# Varying a nanobody against a CENP-V/GFA domain protein

The target is a bacterial CENP-V/GFA domain-containing protein: MSAAEDQTARRTARCSCGGLTVTARGEPVQVNACSCLACQRMVGSAFSYTAFYSNDAVAIHGDHRSWREPREGGDGRWHERSFCPVCGSTVFVRLEYWPEMTGVSVGGFGDAAFPAPMGFYWTSSRHGWLETSGVEEHQAQ

The starting nanobody, numbered sequentially like the target: QVQLVESGGGLVQAEGSLRLSCLVSGDYSFIFELGWYRQAPGKQREFVARIFGNGLIEYADSVRGRFTISKDNSKKTLYLQMGSLQPEDTAVYYCRLVSEGDYWGQGTQVTVSS

Structure prediction before any mutation:
Amino acid sequence: MSAAEDQTARRTARCSCGGLTVTARGEPVQVNACSCLACQRMVGSAFSYTAFYSNDAVAIHGDHRSWREPREGGDGRWHERSFCPVCGSTVFVRLEYWPEMTGVSVGGFGDAAFPAPMGFYWTSSRHGWLETSGVEEHQAQ
Amino acid sequence: QVQLVESGGGLVQAEGSLRLSCLVSGDYSFIFELGWYRQAPGKQREFVARIFGNGLIEYADSVRGRFTISKDNSKKTLYLQMGSLQPEDTAVYYCRLVSEGDYWGQGTQVTVSS
Repeated sequence: MSAAEDQTARRTARCSCGGLTVTARGEPVQVNACSCLACQRMVGSAFSYTAFYSNDAVAIHGDHRSWREPREGGDGRWHERSFCPVCGSTVFVRLEYWPEMTGVSVGGFGDAAFPAPMGFYWTSSRHGWLETSGVEEHQAQ
Repeated sequence: QVQLVESGGGLVQAEGSLRLSCLVSGDYSFIFELGWYRQAPGKQREFVARIFGNGLIEYADSVRGRFTISKDNSKKTLYLQMGSLQPEDTAVYYCRLVSEGDYWGQGTQVTVSS
């Protein structure tokens, strides 16, 4: 498929100041929400909301800094978040065990019509007021 | 502990068909990807087909229209139906699960004779 043809959706996620952007072609291959405590701390909110794309479908522009959170137990399986060094917004994430994919922070798209998560993970630490009608729930891991 | 075991490989003549199976044992919380990859002698492992967690299916261009990936959740089994096989499809075929980790089977040999 030619990268020059615009026959699929294009969306751009950005940090608050606009200095870091990620443009994604087509539809995400997976959209997840997660309420594990690590995800809540990472986003500073009740859950993370991440859309995964193949690396060849995304283009990252602008400076960013990254931080790798080791998996529990220190086994070296990291999750990496990348954020704007000026305003602090996290815009994309990478997973050690899925190196061919990039996760994009859905909030960065600024699009209330963005597809709902396919699953809501780690609901055992979900805030009790969250309701997830129409989304498959997974209590742990 | 997640384990993947492939079966169904073998020797087949060109234009023939085979069905590969992959039994997934153990517990996993979610699927990012469940798929098939292959490695021919002297070549790097390459993508064949996969099912993403949202149900989308993707095929390598070289197998599109000839191969069909499917799964049976009740049997915890991933399938690859291979039709119109050509000698270039000769390879060891591997099953892969991406979940909490990146899990691979040990592979099953497919040999297509002319």

All structures and binding effects here are inferred by computation, and none has been observed experimentally.

## Variant 1

What does V98->S in the binder's CDR3 do to the starting design?

Prediction: It comes out far behind. Binder V98 rests against target Y97 and W98, and with serine the complex cannot be modelled reliably. A small polar side chain probably covers these aromatic rings poorly. The starting design remains the incumbent, the best so far.

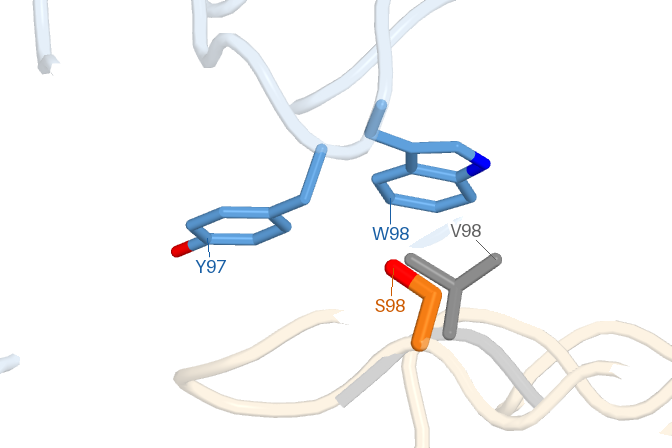
V98->S beside target Y97 and W98, with the old side chain gray, the new one orange and target residues blue. Dashes in these pictures mark polar contacts in a single prediction; the description keeps to bonds found in a majority of the models.

## Variant 2

How does the CDR3 pair E100->Y/D102->P fare?

Prediction: Binding is reduced, so neither change is kept. In the incumbent, the backbone of binder E100 hydrogen-bonds to target R71, and binder D102 lies against target Y97. The variant has no dependable placement. Proline may constrain the loop unfavorably, but the two effects cannot be separated.

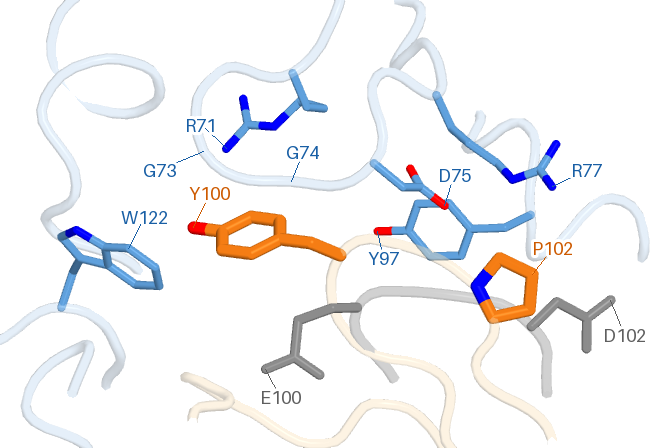
E100->Y/D102->P with target R71, R77, Y97 and W122.

## Variant 3

What follows from F30->N in CDR1?

Prediction: The variant comes out ahead and becomes the incumbent. Asparagine touches target Y121 just as phenylalanine does, while binder F32 loses its contact with target F52. The contacts do not explain the gain, though they suggest that this site has no need of a large hydrophobic ring.

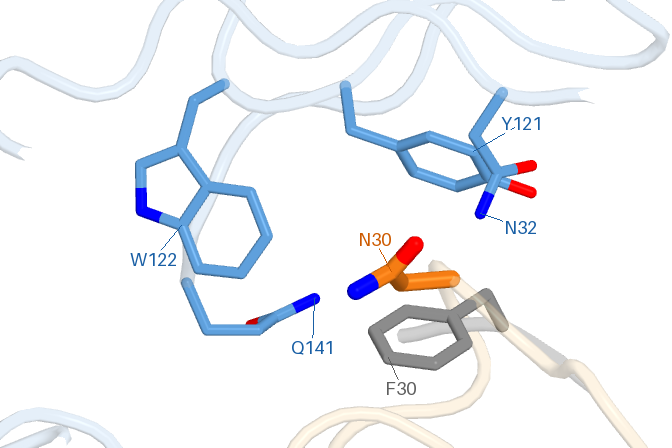
F30->N with target N32, Y121, W122 and Q141.

## Variant 4

What happens with N30->S at the same position?

Prediction: Binding is reduced, and N30 stays. Serine keeps the contact with target Y121 and adds target H138, while binder F32 now reaches Y121 too. These additions leave the loss unexplained: more contacts need not mean a better design.

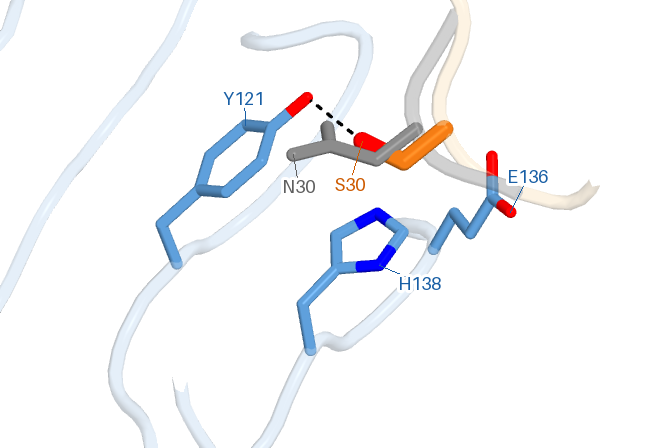
N30->S with target Y121, E136 and H138, the old binder overlaid on the new pose.

## Variant 5

What is the effect of N30->R/E33->F in CDR1?

Prediction: This pair falls far behind and is dropped. Binder N30 touches target Y121, and binder E33 hydrogen-bonds to target W98 despite sitting near the like-charged target E100. Phenylalanine cannot make that bond, and arginine adds bulk and charge. Either could be why no trustworthy complex emerges.

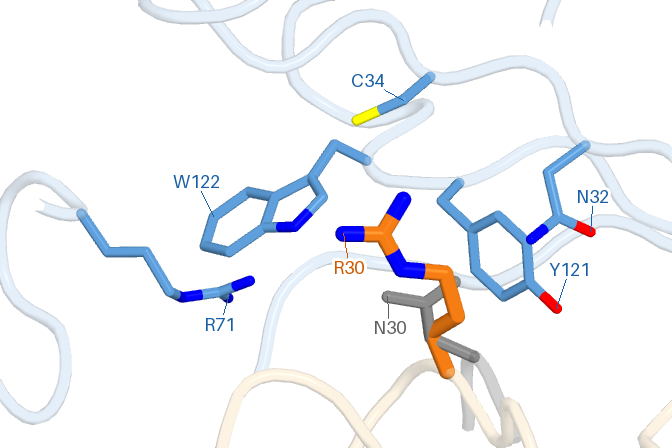
N30->R with target N32, C34, R71, Y121 and W122.

## Variant 6

How does N30->D compare with the incumbent?

Prediction: Aspartate comes out behind, so asparagine is retained. The contact with target Y121 persists, and binder E100 gains a hydrogen bond to target W122. The contacts show no cause for the loss. Since the two side chains are nearly the same shape, the added charge or the missing amide donor may matter.

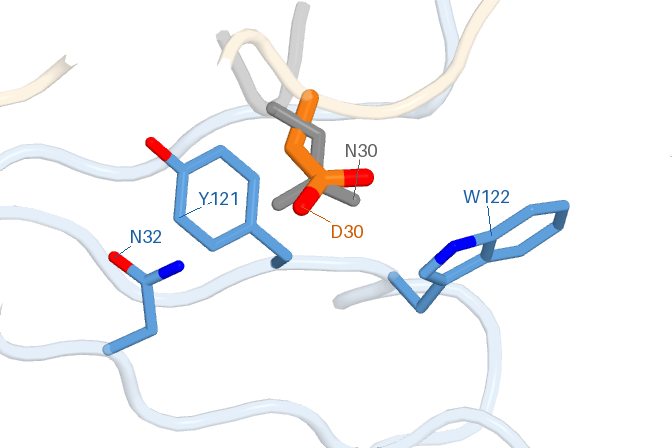
N30->D with target N32, Y121 and W122.

## Variant 7

What does N30->S/F52->S do across CDR1 and CDR2?

Prediction: Binding is greatly reduced, and the incumbent stands. Binder N30 meets target Y121, while binder F52 covers target V29, W98 and M101. The variant's placement is too uncertain to give contacts. N30->S alone is a smaller setback, so stripping the ring from that hydrophobic patch probably adds to the damage.

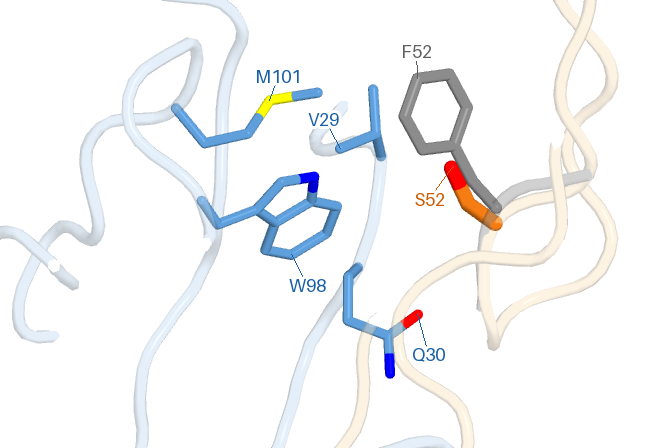
F52->S with target V29, Q30, W98 and M101.

## Variant 8

Where does F52->I/G101->N, in CDR2 and CDR3, leave the design?

Prediction: It ends up far behind, and both changes are discarded. Binder G101 only grazes target Y97, whereas binder F52 spans target V29, W98 and M101. No reliable complex is obtained. Isoleucine is hydrophobic but may lack the ring's reach and flat face, although this pair cannot assign the loss.

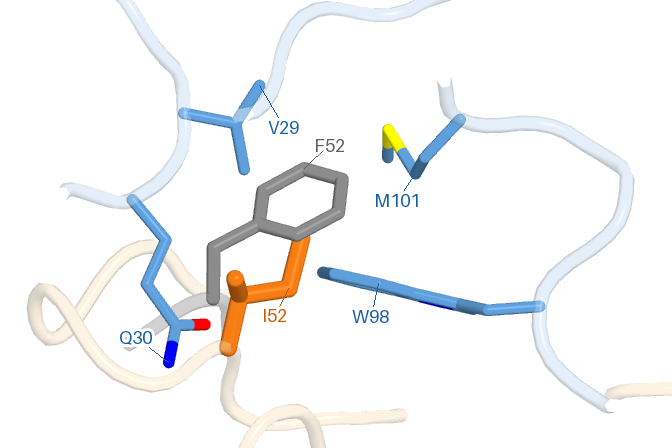
F52->I with target V29, Q30, W98 and M101.

## Variant 9

What comes of N30->I/F52->S?

Prediction: Binding is reduced, leaving the incumbent in place. Binder I30 still meets target Y121, but binder S52 merely brushes target V29 and Q30, giving up W98 and M101. Binder N54 also loses its hydrogen bond to the backbone of target P28.

Elsewhere, the backbone of binder I31 bonds to target Q30, and binder F32 gains target F52 and Y97. These gains apparently fall short, with the uncovered hydrophobic patch a plausible cost.

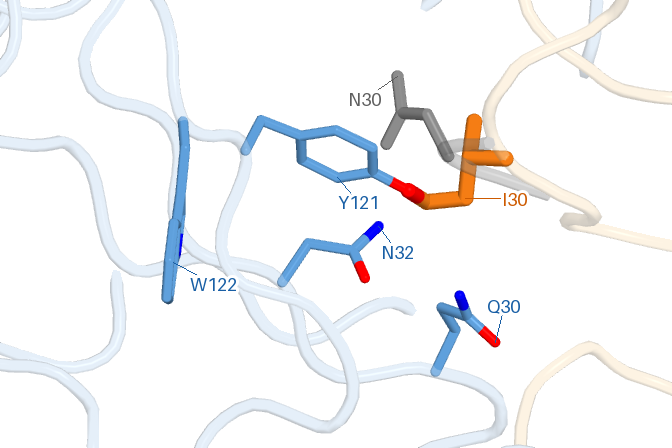
N30->I with target Q30, N32, Y121 and W122.

## Variant 10

What is the result of R96->M in CDR3?

Prediction: Methionine comes out far behind, and R96 is kept. The binder's arginine forms a salt bridge with target E100 and a hydrogen bond to the backbone of target Y97. Methionine is also long and flexible but can replace neither interaction, which likely explains why the variant finds no convincing position.

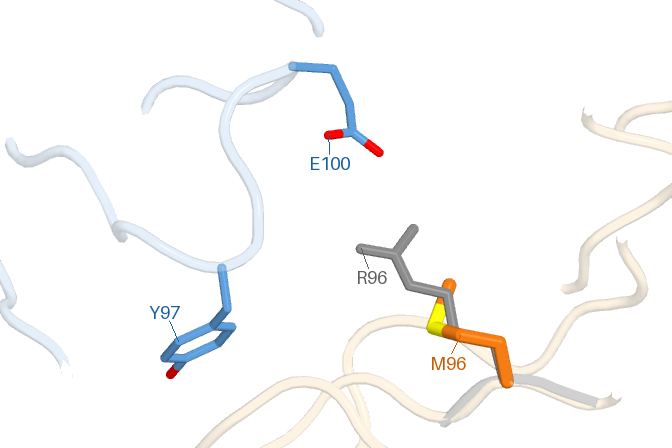
R96->M with target Y97 and E100, the variant overlaid on the earlier design's pose.

## Variant 11

How does the design respond to F32->W in CDR1?

Prediction: Binding is improved, and W32 joins N30 in the new incumbent. Phenylalanine touches target Q30, L95 and W98. Tryptophan keeps all three, extends to target N32, Y97 and Y121, and hydrogen-bonds to Y121. Binder E100 also gains contact with Y121, while binder N54 leaves target M118. The larger indole seems to fill this partly aromatic site while offering a hydrogen-bond donor.

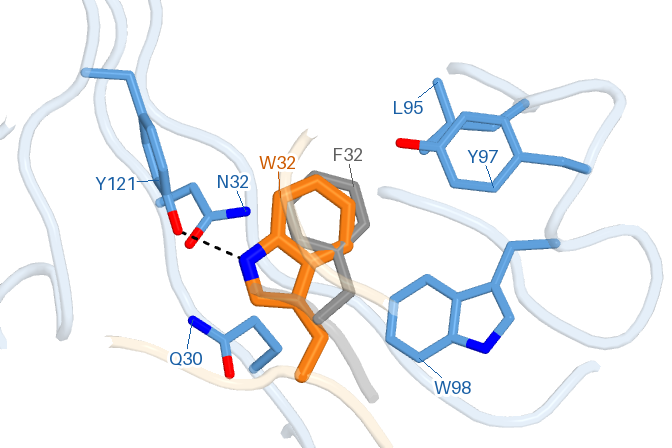
F32->W with target Q30, N32, L95, Y97, W98 and Y121.

## Variant 12

What does G101->N do by itself?

Prediction: Binding is essentially unchanged, so the change is not adopted. Asparagine trades glycine's faint touch on target Y97 for a hydrogen bond to target R77, while binder N30 loses contact with target Y121. This tolerance points toward F52->I as the problem in variant 8, though the background now includes W32.

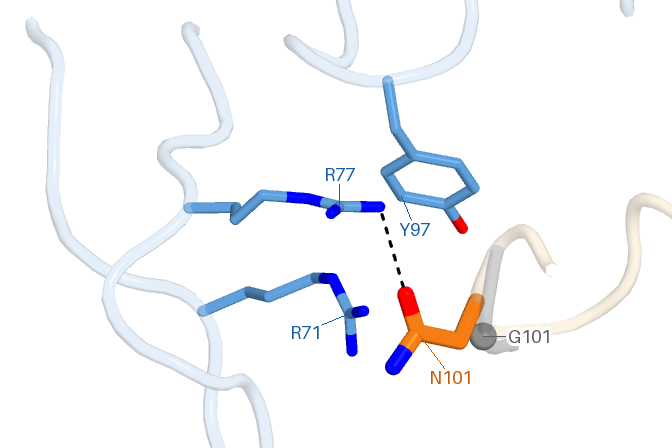
G101->N with target R71, R77 and Y97.

## Variant 13

How does W32->Y in CDR1 turn out?

Prediction: Tyrosine lands far behind, and tryptophan stays. It retains target Q30, N32, Y97 and W98 and hydrogen-bonds to N32, but loses target L95 and Y121, including the bond to Y121. Binder E100 also leaves Y121, while binder N54 regains target M118. Both phenylalanine and tryptophan reach L95, so tyrosine's hydroxyl may draw the ring away from that hydrophobic contact.

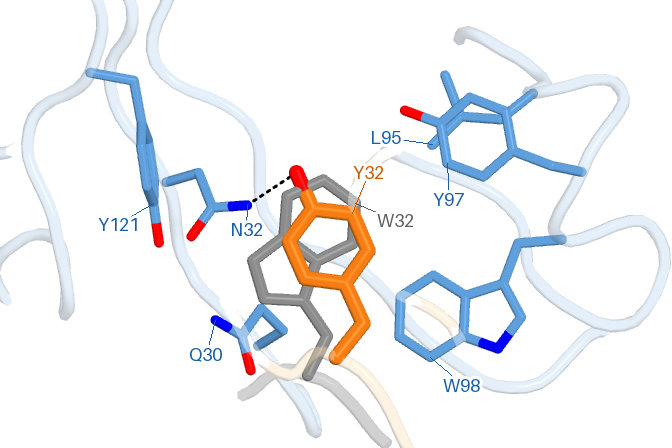
W32->Y with target Q30, N32, L95, Y97, W98 and Y121.

## Variant 14

What happens with E100->Y/G101->L in CDR3?

Prediction: The pair comes out ahead, and both changes enter the incumbent. Binder Y100 gives up glutamate's salt bridge with target R71 but keeps the backbone hydrogen bonds to target R71 and Y97 and the contacts with Y121 and Q141. It also lies against target R71 and W122, and hydrogen-bonds to W122 and the backbone of E72.

Binder L101 reaches target G74 and Q141, where glycine only skims Y97. Binder N30 loses contact with target Y121 and H138, and binder E33 no longer sits close to target E100. Broader coverage of the target's loops plausibly helps, but neither change is isolated, and E100->Y comes out behind when paired with D102->P in variant 2.

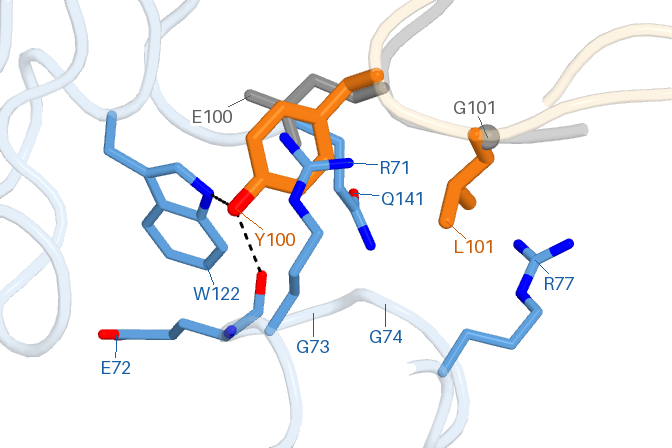
E100->Y/G101->L with target R71, E72, G74, W122 and Q141.

## Variant 15

What difference does L101->Y in CDR3 make?

Prediction: The two designs come out about level, so L101 remains. Tyrosine exchanges leucine's contacts with target G74 and Q141 for contact with target G73 and a hydrogen bond to its backbone. Binder N30 gains a hydrogen bond to target H138. This position appears to accept several ways of meeting the nearby loop.

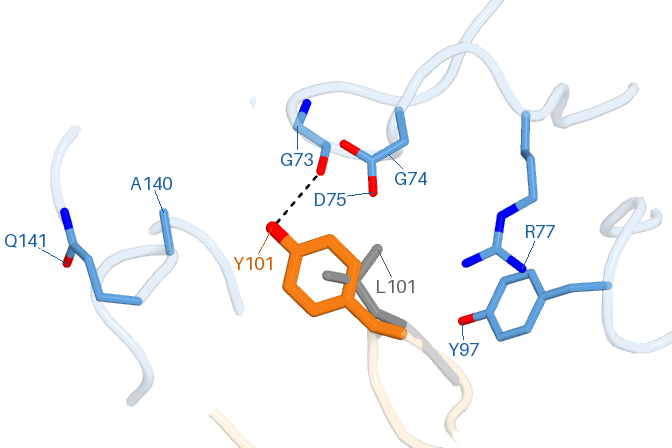
L101->Y with target G73, G74, R77 and Q141.

## The resulting design

Variant 14 is the best overall, carrying F30->N/F32->W/E100->Y/G101->L. It comes out far ahead of the start in the prediction, with a confidently modelled interface.

Its sequence: QVQLVESGGGLVQAEGSLRLSCLVSGDYSNIWELGWYRQAPGKQREFVARIFGNGLIEYADSVRGRFTISKDNSKKTLYLQMGSLQPEDTAVYYCRLVSYLDYWGQGTQVTVSS

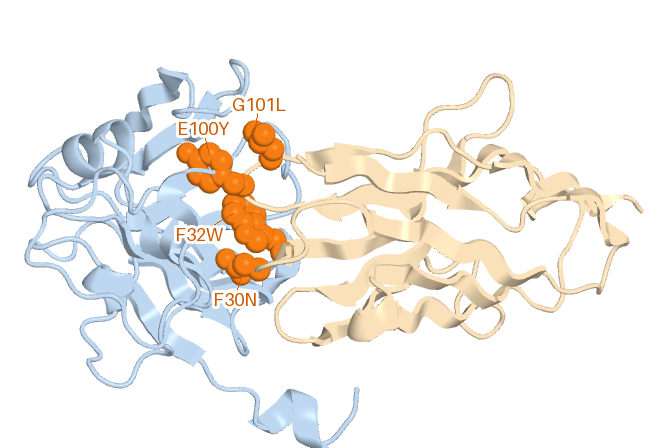
The whole complex, with the target pale blue, the binder pale orange and side chains that differ from the start as orange spheres.

## What the predictions favor

The predictions favor hydrophobic cover around target Y97 and W98. Binder position 32 does best with tryptophan, which spans target L95, W98 and Y121. Binder V98 lies against both Y97 and W98, and binder F52 covers target V29, W98 and M101. Tyrosine at 32 and serine at 98 are best avoided, and every variant replacing F52 falls behind, though always with a second change.

Among polar positions, binder 96 favors arginine over methionine, and binder R50 makes a salt bridge with target E100. Binder 30 prefers the neutral amide of asparagine to phenylalanine, serine or aspartate; in the final model it hydrogen-bonds to target Q30 and Y121. Binder E33 bonds to target W98 and D102 pairs with target R77, and both are worth keeping on the limited evidence of paired changes.

Toward target R71 and W122, the predictions favor binder Y100 together with L101. Position 101 appears the most permissive, with tyrosine serving about as well as leucine.